# A nanobody against a streptococcal IPExxxVDY family protein

We start with a 118-residue nanobody modelled against an IPExxxVDY family protein from Streptococcus, or possibly one domain of it.

Target sequence: MLGIELRIAINELVVIDRLLKLLDTSHQIDHSHFFYRNVDMDYSETINWKEYFSTPATGYLHLKRIFLGEYIEDAIIIISGNEDKVDFIIEFQAESLTNKEIKNIKNFILESDMSISDKDIEVFYEEY

Starting nanobody: QVQLQESGGGLVQAGGSLRLSCAASGYSIIGYSMGWYRQAPGKEREFVAAIRVTGRTYYADSVKGRFTISRDNAKNTVYLQMNSLKPEDTAVYYCAATLGMRSNFDYWGQGTQVTVSS

Here is the predicted structure of the unmutated complex.
């Protein structure tokens, strides 16, 4: 699995909704789990992110496809954090990417003008 | 704050089995990725196993096929079933948790000793 982690500024949690639009998720949700105070609920565009992350919380979306400069099948988006930090994580099956391919993914996100800088983006493989 | 407490460690003969438990308190683990690490005297802490919030599991090569990580969200607990134990498995075992999906864990337990005798 390849992962892309974005650190979201606590004072700009609206960026979460903008990222979901950038990735073209709106009709691609297969199922979702948003955990809040021991309740499992579905994703909603009306989620108040500030209230959601007032206590530690995690939600995830299983998507039939997403757009990252091209369409990618069977992706997972994980949104997790607390009042101090929020991470937006994109995961999908990929073989090892070259440094150029990683840079292209980062540039797709950076060129979207979402108040996200290069230092806020990490691309990783799930290696434990 | 998530508080983690390991239990189930002890002394066991090589070839034996142990089941470690990690009970969480403070908040539900349902939205957390959970893991086990171990540290032998004089060595660096090393990864053993992880279970992500999605249910996907990961294992160090040295334990694949012998160890199984699982979670019971209703009991707010993570388990490590350790079979076919070897003296090389002797270590303090730590439970860990993170809200993120990275290998970097934010919260750690106090550890439980596992000793495998020849």
């Amino acid at each position: 699995m390849l992962g892309i982690e974005l650190r979201i500024a606590i004072n700009e949690l609206v960026v979460i909704d903008r990222l979901l639009k950038l990735l073209d998720t709106s009709h691609q949700i297969d199922h979702s789990h948003f955990f809040y105070r021991n309740v499992d609920m579905d994703y909603s565009e009306t989620i108040n992110w500030k209230e959601y992350f007032s206590t530690p919380a995690t939600g995830y979306l299983h998507l039939k496809r997403i757009f990252l400069g091209e369409y990618i099948e069977d992706a997972i988006i994980i949104i997790s954090g607390n009042e101090d930090k929020v991470d937006f994580i994109i995961e999908f099956q990929a073989e090892s990417l070259t440094n150029k391919e990683i840079k292209n993914i980062k540039n797709f996100i950076l060129e979207s003008d979402m108040s996200i800088s290069d230092k806020d983006i990490e691309v990783f493989y799930e290696e434990y | 704050q998530v508080q983690l407490q390991e239990s189930g460690g002890g002394l066991v003969q090589a070839g034996g089995s142990l089941r470690l438990s990690c009970a969480a308190s403070g908040y539900s683990i349902i939205g957390y990725s959970m893991g086990w690490y171990r540290q032998a005297p004089g060595k660096e802490r090393e990864f053993v196993a992880a279970i992500r919030v999605t249910g996907r599991t990961y294992y160090a090569d040295s334990v694949k096929g012998r160890f199984t990580i699982s979670r019971d969200n209703a009991k707010n607990t993570v388990y490590l079933q350790m079979n076919s134990l070897k003296p090389e498995d002797t270590a303090v075992y730590y439970c860990a948790a993170t809200l993120g999906m990275r290998s970097n864990f934010d919260y750690w337990g106090q550890g439980t000793q596992v000793t495998v005798s020849s």

Nothing here has been measured; both the structures and the outcomes are computed predictions. Residues are numbered sequentially along each chain, without an antibody numbering scheme.

The nanobody sits on a surface made largely of strands. In CDR1, Y27 and I30 rest against the target's P56 and F35. From CDR2, R52 forms salt bridges with the target's E91 and E126, while CDR3 lays L99 and M101 across the strands and brings R102 to the target's E5 and E122. The target's terminal Y128 lies among the nanobody's F47, A50, Y58, S103 and F105.

This design is our first reference. Each mutant is made from the current reference and compared with it.

## R102->Y

With R102->Y in CDR3, the mutant is expected to be a weaker binder. The arginine pairs with the target's E5 and E122, despite the like charge of the target's R7 nearby. Tyrosine cannot form those salt bridges, a plausible cause, although the mutant's placement is too uncertain to read its contacts. We keep R102.

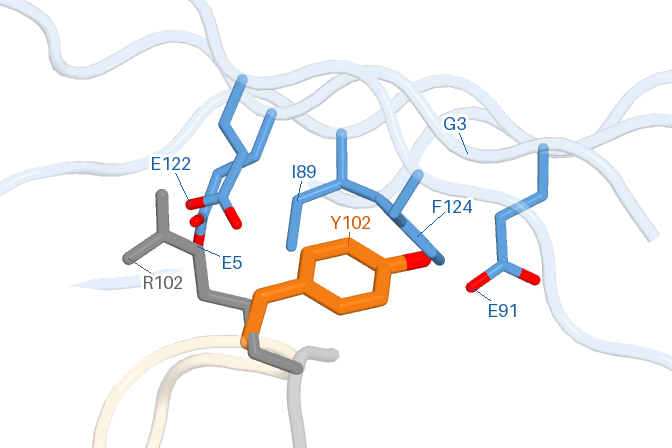
R102->Y near the target's E5, E91 and E122, with the old side chain in gray, the new one in orange and target residues in blue. Dashes in these pictures mark polar contacts in a single prediction; the description keeps to bonds found in a majority of the models.

## I30->L/G31->R

The CDR1 pair I30->L/G31->R is expected to give a far weaker binder. In the reference, I30 leans on the target's F35, and the backbone of G31 hydrogen-bonds to the target's T58. The mutant has no reliable docked position. Arginine may be too large so close to that strand, but we cannot separate its effect from the leucine's. Both changes are dropped.

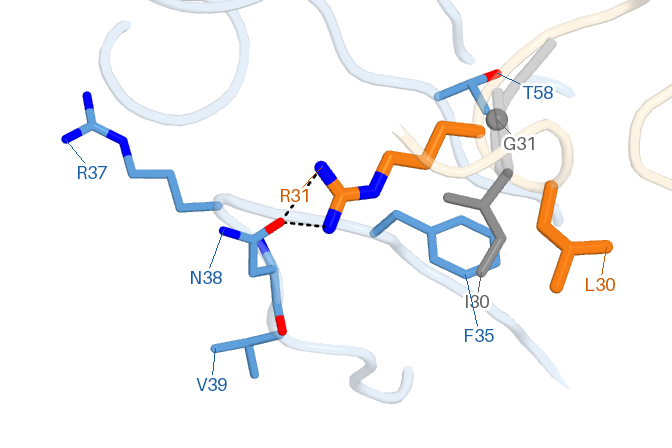
I30->L/G31->R with the target's F35, R37, N38, V39 and T58.

## N104->R

N104->R, in CDR3, is expected to make a stronger binder. Neither side chain touches the target consistently, so the contacts offer no explanation. Extra positive charge might suit a target rich in glutamate, but that is conjecture. This mutant becomes the reference.

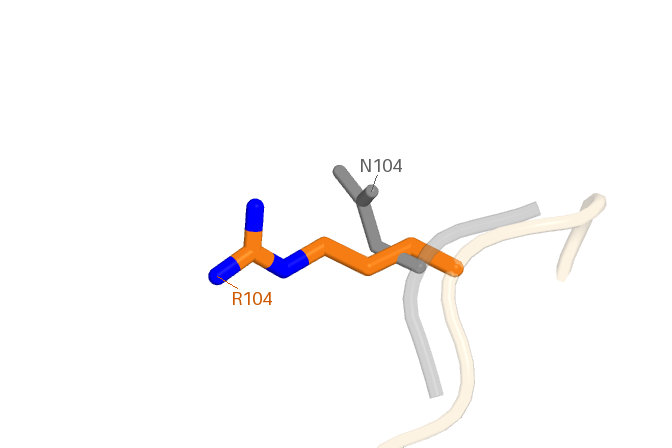
N104->R, with no target residue close enough to be drawn.

## Y58->I

After Y58->I in CDR2, the nanobody is expected to be about as strong a binder as before. The tyrosine hydrogen-bonds to the target's E126 and lies against both E126 and Y128. Isoleucine keeps only the Y128 contact, which suggests that the link to E126 is dispensable in this setting. With nothing gained, Y58 stays.

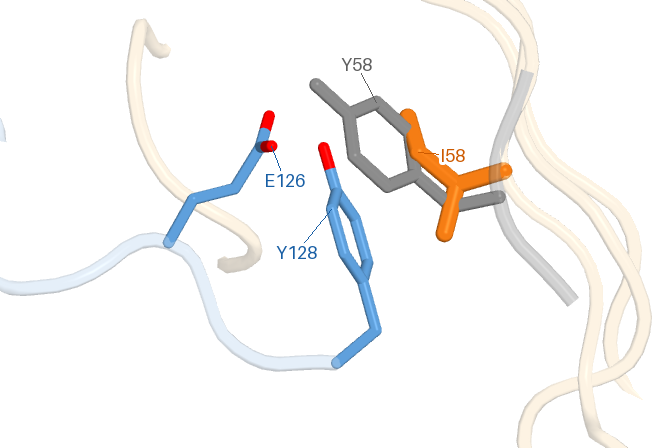
Y58->I beside the target's E126 and Y128.

## Y27->W/G31->T

Back in CDR1, Y27->W/G31->T is expected to produce a weaker binder. Tryptophan loses the tyrosine's contact with the target's P56, and the neighbouring S28 loses its hydrogen bond to the target's N38. Threonine preserves the backbone bond to the target's T58 and adds contact with A57. Losing the ring against proline may outweigh that gain, though the two changes are not isolated. Neither is kept.

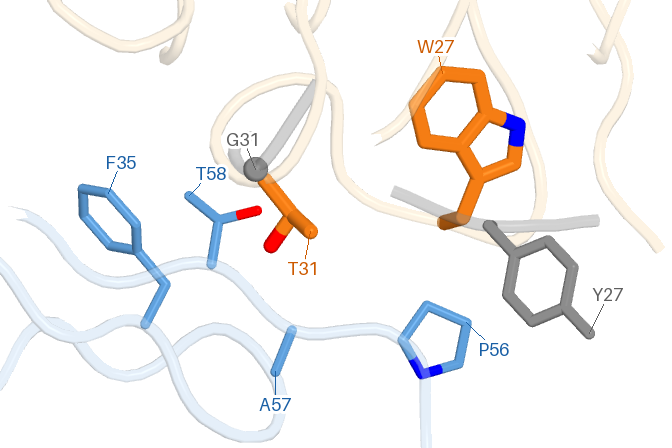
Y27->W/G31->T with the target's F35, P56, A57 and T58.

## L99->V

Shortening a CDR3 side chain with L99->V is expected to leave a weaker binder. Leucine spans the target's P56 and G81, and its backbone hydrogen-bonds to S80. Valine merely rests against S80, and the nanobody's S28 and S103 also lose contacts with the target's N38 and Y128, respectively. Leucine's extra reach probably matters here, and we retain it.

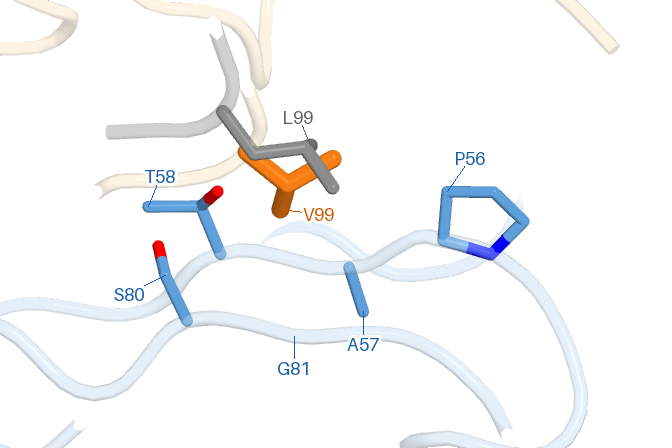
L99->V among the target's P56, A57, T58, S80 and G81.

## T54->F

The CDR2 mutant T54->F is expected to be a weaker binder. Threonine sits against the target's Y60. With phenylalanine the whole nanobody shifts, and the ring ends up among the target's G3, E91, F92, Q93 and Y128. Meanwhile the nanobody's F47 and A50 leave Y128, and V53 leaves the target's T58. The ring seems too bulky for the original fit, and its new contacts come at the expense of established ones. T54 remains.

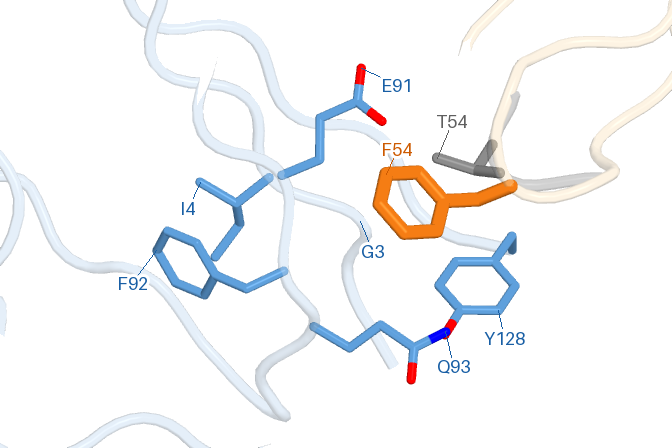
T54->F near the target's E91, F92, Q93 and Y128, with the old binder laid onto the new pose.

## R56->S

R56->S, also in CDR2, is expected to yield a stronger binder. The arginine only grazes the target's M1, and serine has no lasting contact, so the interesting differences lie elsewhere. The nanobody's R52 and Y58 give up contacts with the target's E126, while S103 gains hydrogen bonds to it through both backbone and side chain. R102 also settles against the target's I89. Removing a long side chain may let CDR3 seat better. This is our new reference.

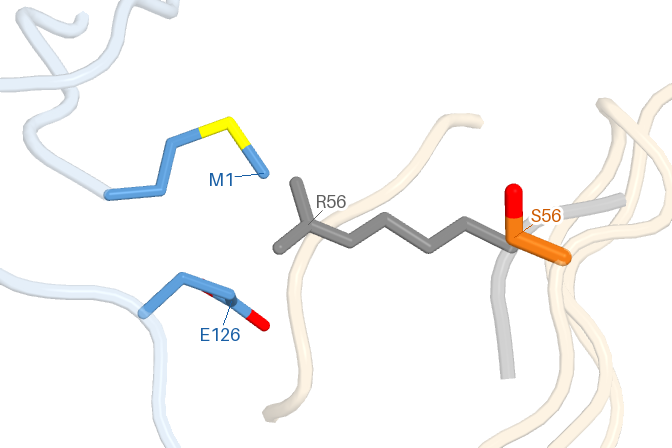
R56->S with the target's M1 and E126.

## Y58->I alongside S56

When Y58->I is made in this reference, we expect a weaker binder. Either side chain touches the target's Y128, but with isoleucine the nanobody's S103 loses its hydrogen bonds to E126. The tyrosine may support that arrangement indirectly, which would explain why the same change was neutral before those bonds existed. We keep Y58.

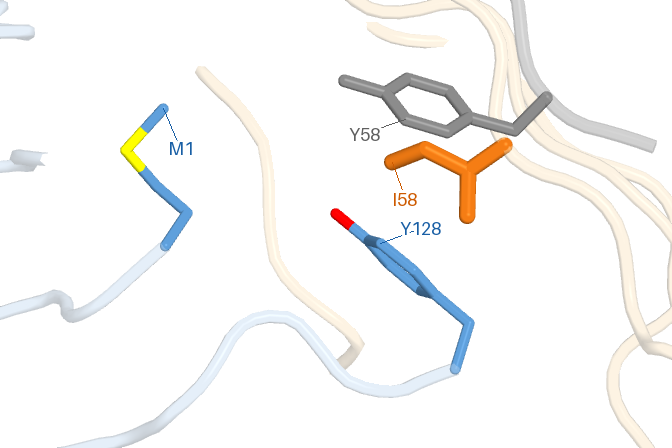
Y58->I with the target's M1 and Y128.

## G31->S

With G31->S alone, the nanobody is expected to be a stronger binder. Serine keeps glycine's backbone hydrogen bond to the target's T58, adds a side-chain bond to the T58 backbone, and fits against A57 and T58. A small hydroxyl-bearing residue seems well matched to this strand. The earlier arginine and threonine each came with a second change, so they cannot tell us the size limit. S31 joins the reference.

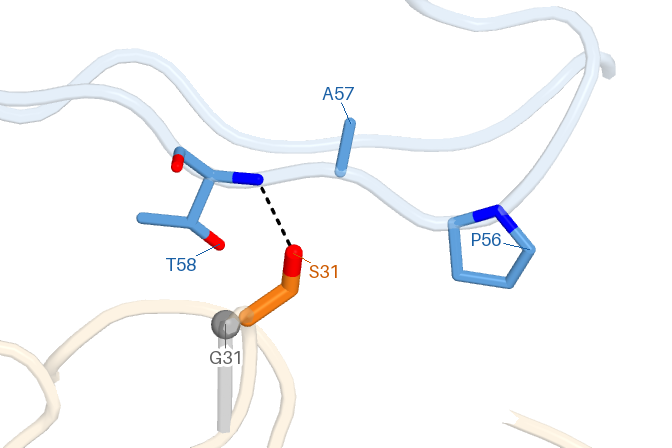
G31->S beside the target's P56, A57 and T58.

## G100->E

G100->E in CDR3 is expected to be a far weaker binder. The glycine backbone hydrogen-bonds to the target's T58; glutamate loses that bond and presses against the target's I89. The nanobody's M101 comes off the target's I78, and F47 and A50 come off Y128. There is probably little room for a side chain here, especially a charged one facing a hydrophobic residue. Glycine stays.

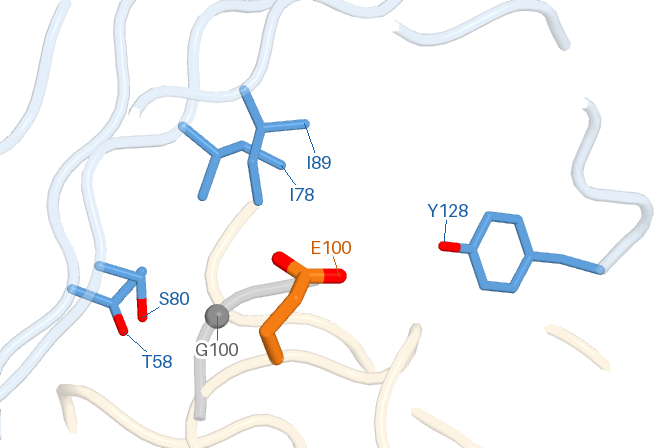
G100->E among the target's T58, I78, S80, I89 and Y128.

## Y27->K

For Y27->K in CDR1, the expectation is a far weaker binder. Lysine still touches the target's P56, and the nanobody's G100 even gains a backbone hydrogen bond to the target's S80, so the contacts do not account for the drop. A flexible, charged chain may simply cover proline less well than a flat ring does. The change is set aside.

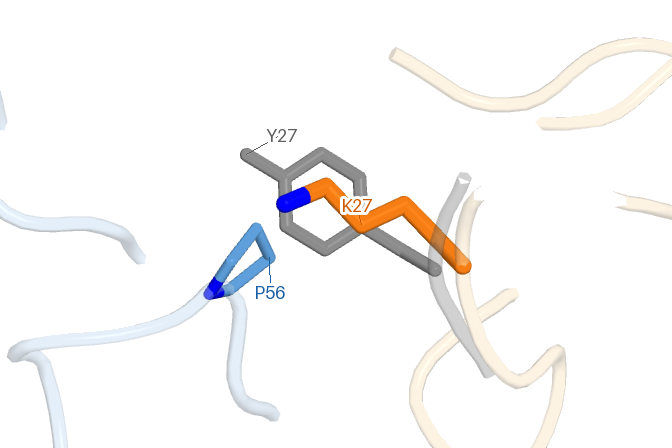
Y27->K next to the target's P56.

## Y27->R/S103->N

Combining changes in CDR1 and CDR3, Y27->R/S103->N is expected to give a far weaker binder. In the reference, Y27 covers the target's P56, while S103 hydrogen-bonds to E126 and the E127 backbone and touches Y128. The prediction finds no convincing placement for the mutant. The lysine result makes arginine a suspect, but asparagine could also disturb serine's network. We take neither forward.

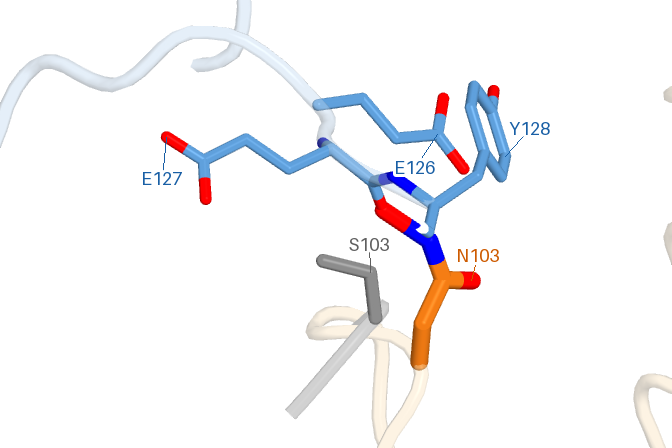
S103->N with the target's E126, E127 and Y128.

## R102->N

R102->N is expected to make a weaker binder. Arginine lies along the target's I89 and forms salt bridges with E5 and E122, whereas asparagine just brushes E126. The loop rearranges too, with M101 trading the target's I78 for E5 and G100 losing its bond to the target's T58. Together with the tyrosine mutant, this suggests that the acidic patch favors a long, positive side chain. R102 is retained.

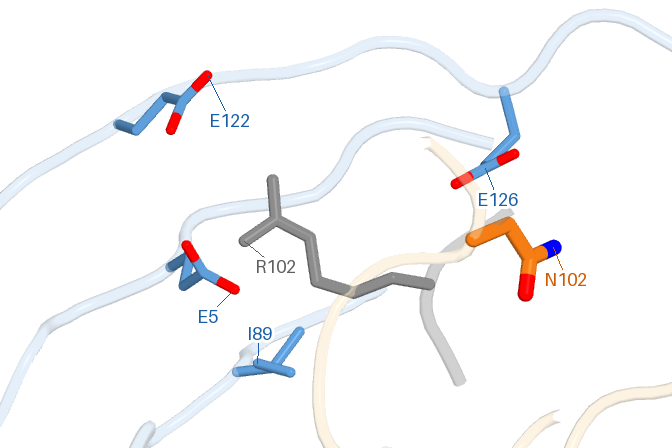
R102->N with the target's E5, I89, E122 and E126.

## Y27->L

The mutant Y27->L is expected to be a weaker binder. Leucine does not maintain contact with the target's P56. The nanobody's S31 no longer lies against the target's T58, and G100 switches its backbone bond from T58 to S80. Hydrophobicity alone appears insufficient; given the tryptophan mutant, tyrosine's particular size and shape may be what fits. The reference is unchanged.

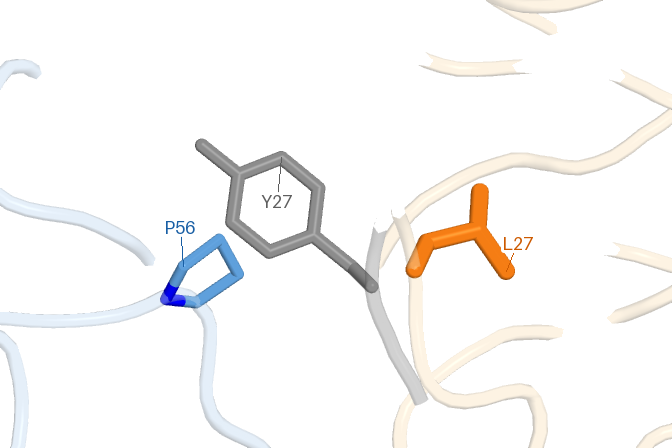
Y27->L next to the target's P56.

## S103->D

With S103->D in CDR3, we expect a weaker binder. Aspartate loses serine's hydrogen bonds to the target's E126 and E127, along with its contact with Y128. The nanobody's F47 and A50 also part from Y128. The likely reason is that a hydroxyl can donate a hydrogen bond, while a carboxylate cannot and is repelled by the neighbouring glutamates. We keep serine.

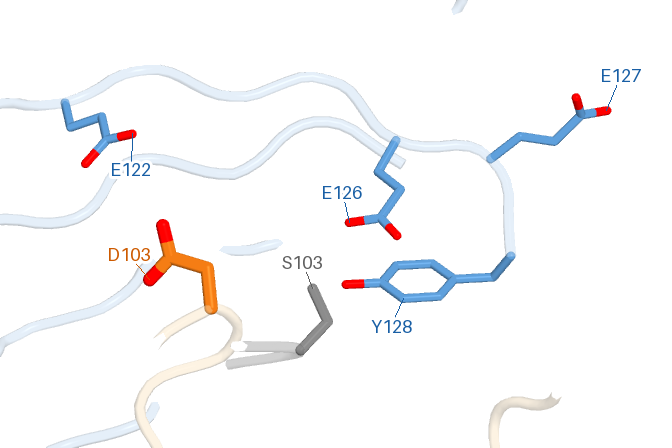
S103->D near the target's E122, E126, E127 and Y128.

## Y32->L

Y32->L in CDR1 is expected to result in a weaker binder. Like Y27, this tyrosine rests on the target's P56; leucine makes only a glancing contact with the target's T58. The nanobody shifts, Y27 moves from P56 toward the target's F35 and A57, and I30 loses F35. The two tyrosines may work together to hold CDR1 in place. Y32 stays.

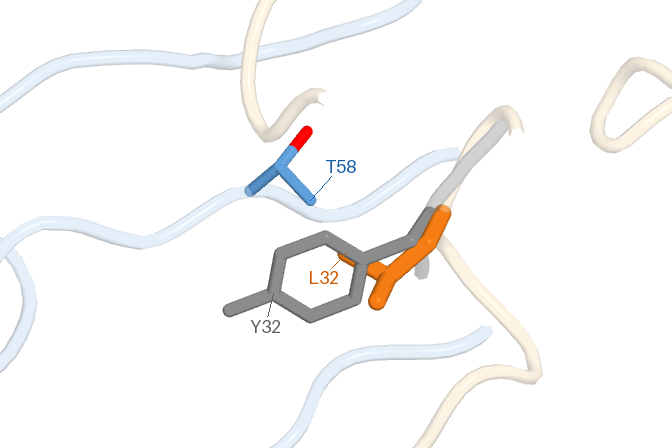
Y32->L by the target's T58, with the old binder laid onto the new pose.

## M101->N/D106->N

The CDR3 pair M101->N/D106->N is expected to give a stronger binder. N101 keeps methionine's contact with the target's I78 and adds a hydrogen bond to E91. Position 106 has no consistent contact in either the reference or the mutant, but the change removes a negative charge. The nanobody's G100 gains a backbone bond to the target's S80, and R102 a salt bridge to E126. Either change could be responsible, and both are carried forward.

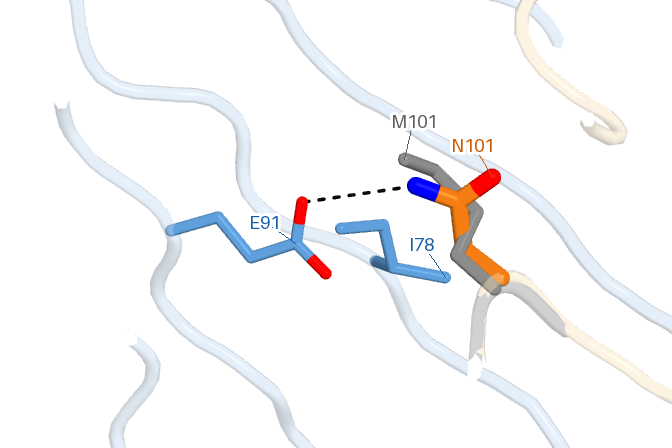
M101->N with the target's I78 and E91.

## What this target wants

The best design carries G31->S/R56->S/M101->N/N104->R/D106->N. Its interface is confidently modelled, and it is expected to be a far stronger binder than the starting nanobody.

Final sequence: QVQLQESGGGLVQAGGSLRLSCAASGYSIISYSMGWYRQAPGKEREFVAAIRVTGSTYYADSVKGRFTISRDNAKNTVYLQMNSLKPEDTAVYYCAATLGNRSRFNYWGQGTQVTVSS

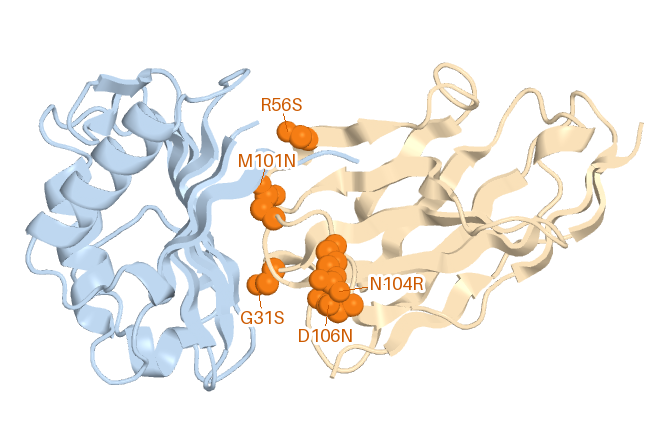
The final complex, with the target in pale blue, the nanobody in pale orange and side chains that differ from the start as orange spheres.

In CDR1, the predictions favor tyrosines at 27 and 32 against the target's P56, and a serine at 31 bonding to the target's T58. In CDR3, they favor the reach of L99 and a glycine at 100, whose backbone meets the target's T58 and S80.

Facing the target's glutamates, they favor positive charge and hydrogen-bond donors: R102 toward E5 and E126, and S103 at E126 and E127. The nanobody's R52 and N101 both meet E91, though neither is tested alone. The target's Y128 stays enclosed by the nanobody's F47, A50, Y58 and F105, and several mutants predicted to be weaker loosen that enclosure. Away from direct contact, serine is favored at 56 and arginine at 104.

The predictions argue against acidic residues at 100 or 103, a bulky ring at 54, a neutral residue at 102, and replacing either of those CDR1 tyrosines. Above all, they favor changes that add hydrogen bonds while leaving the nanobody seated on both P56 and Y128 of the target.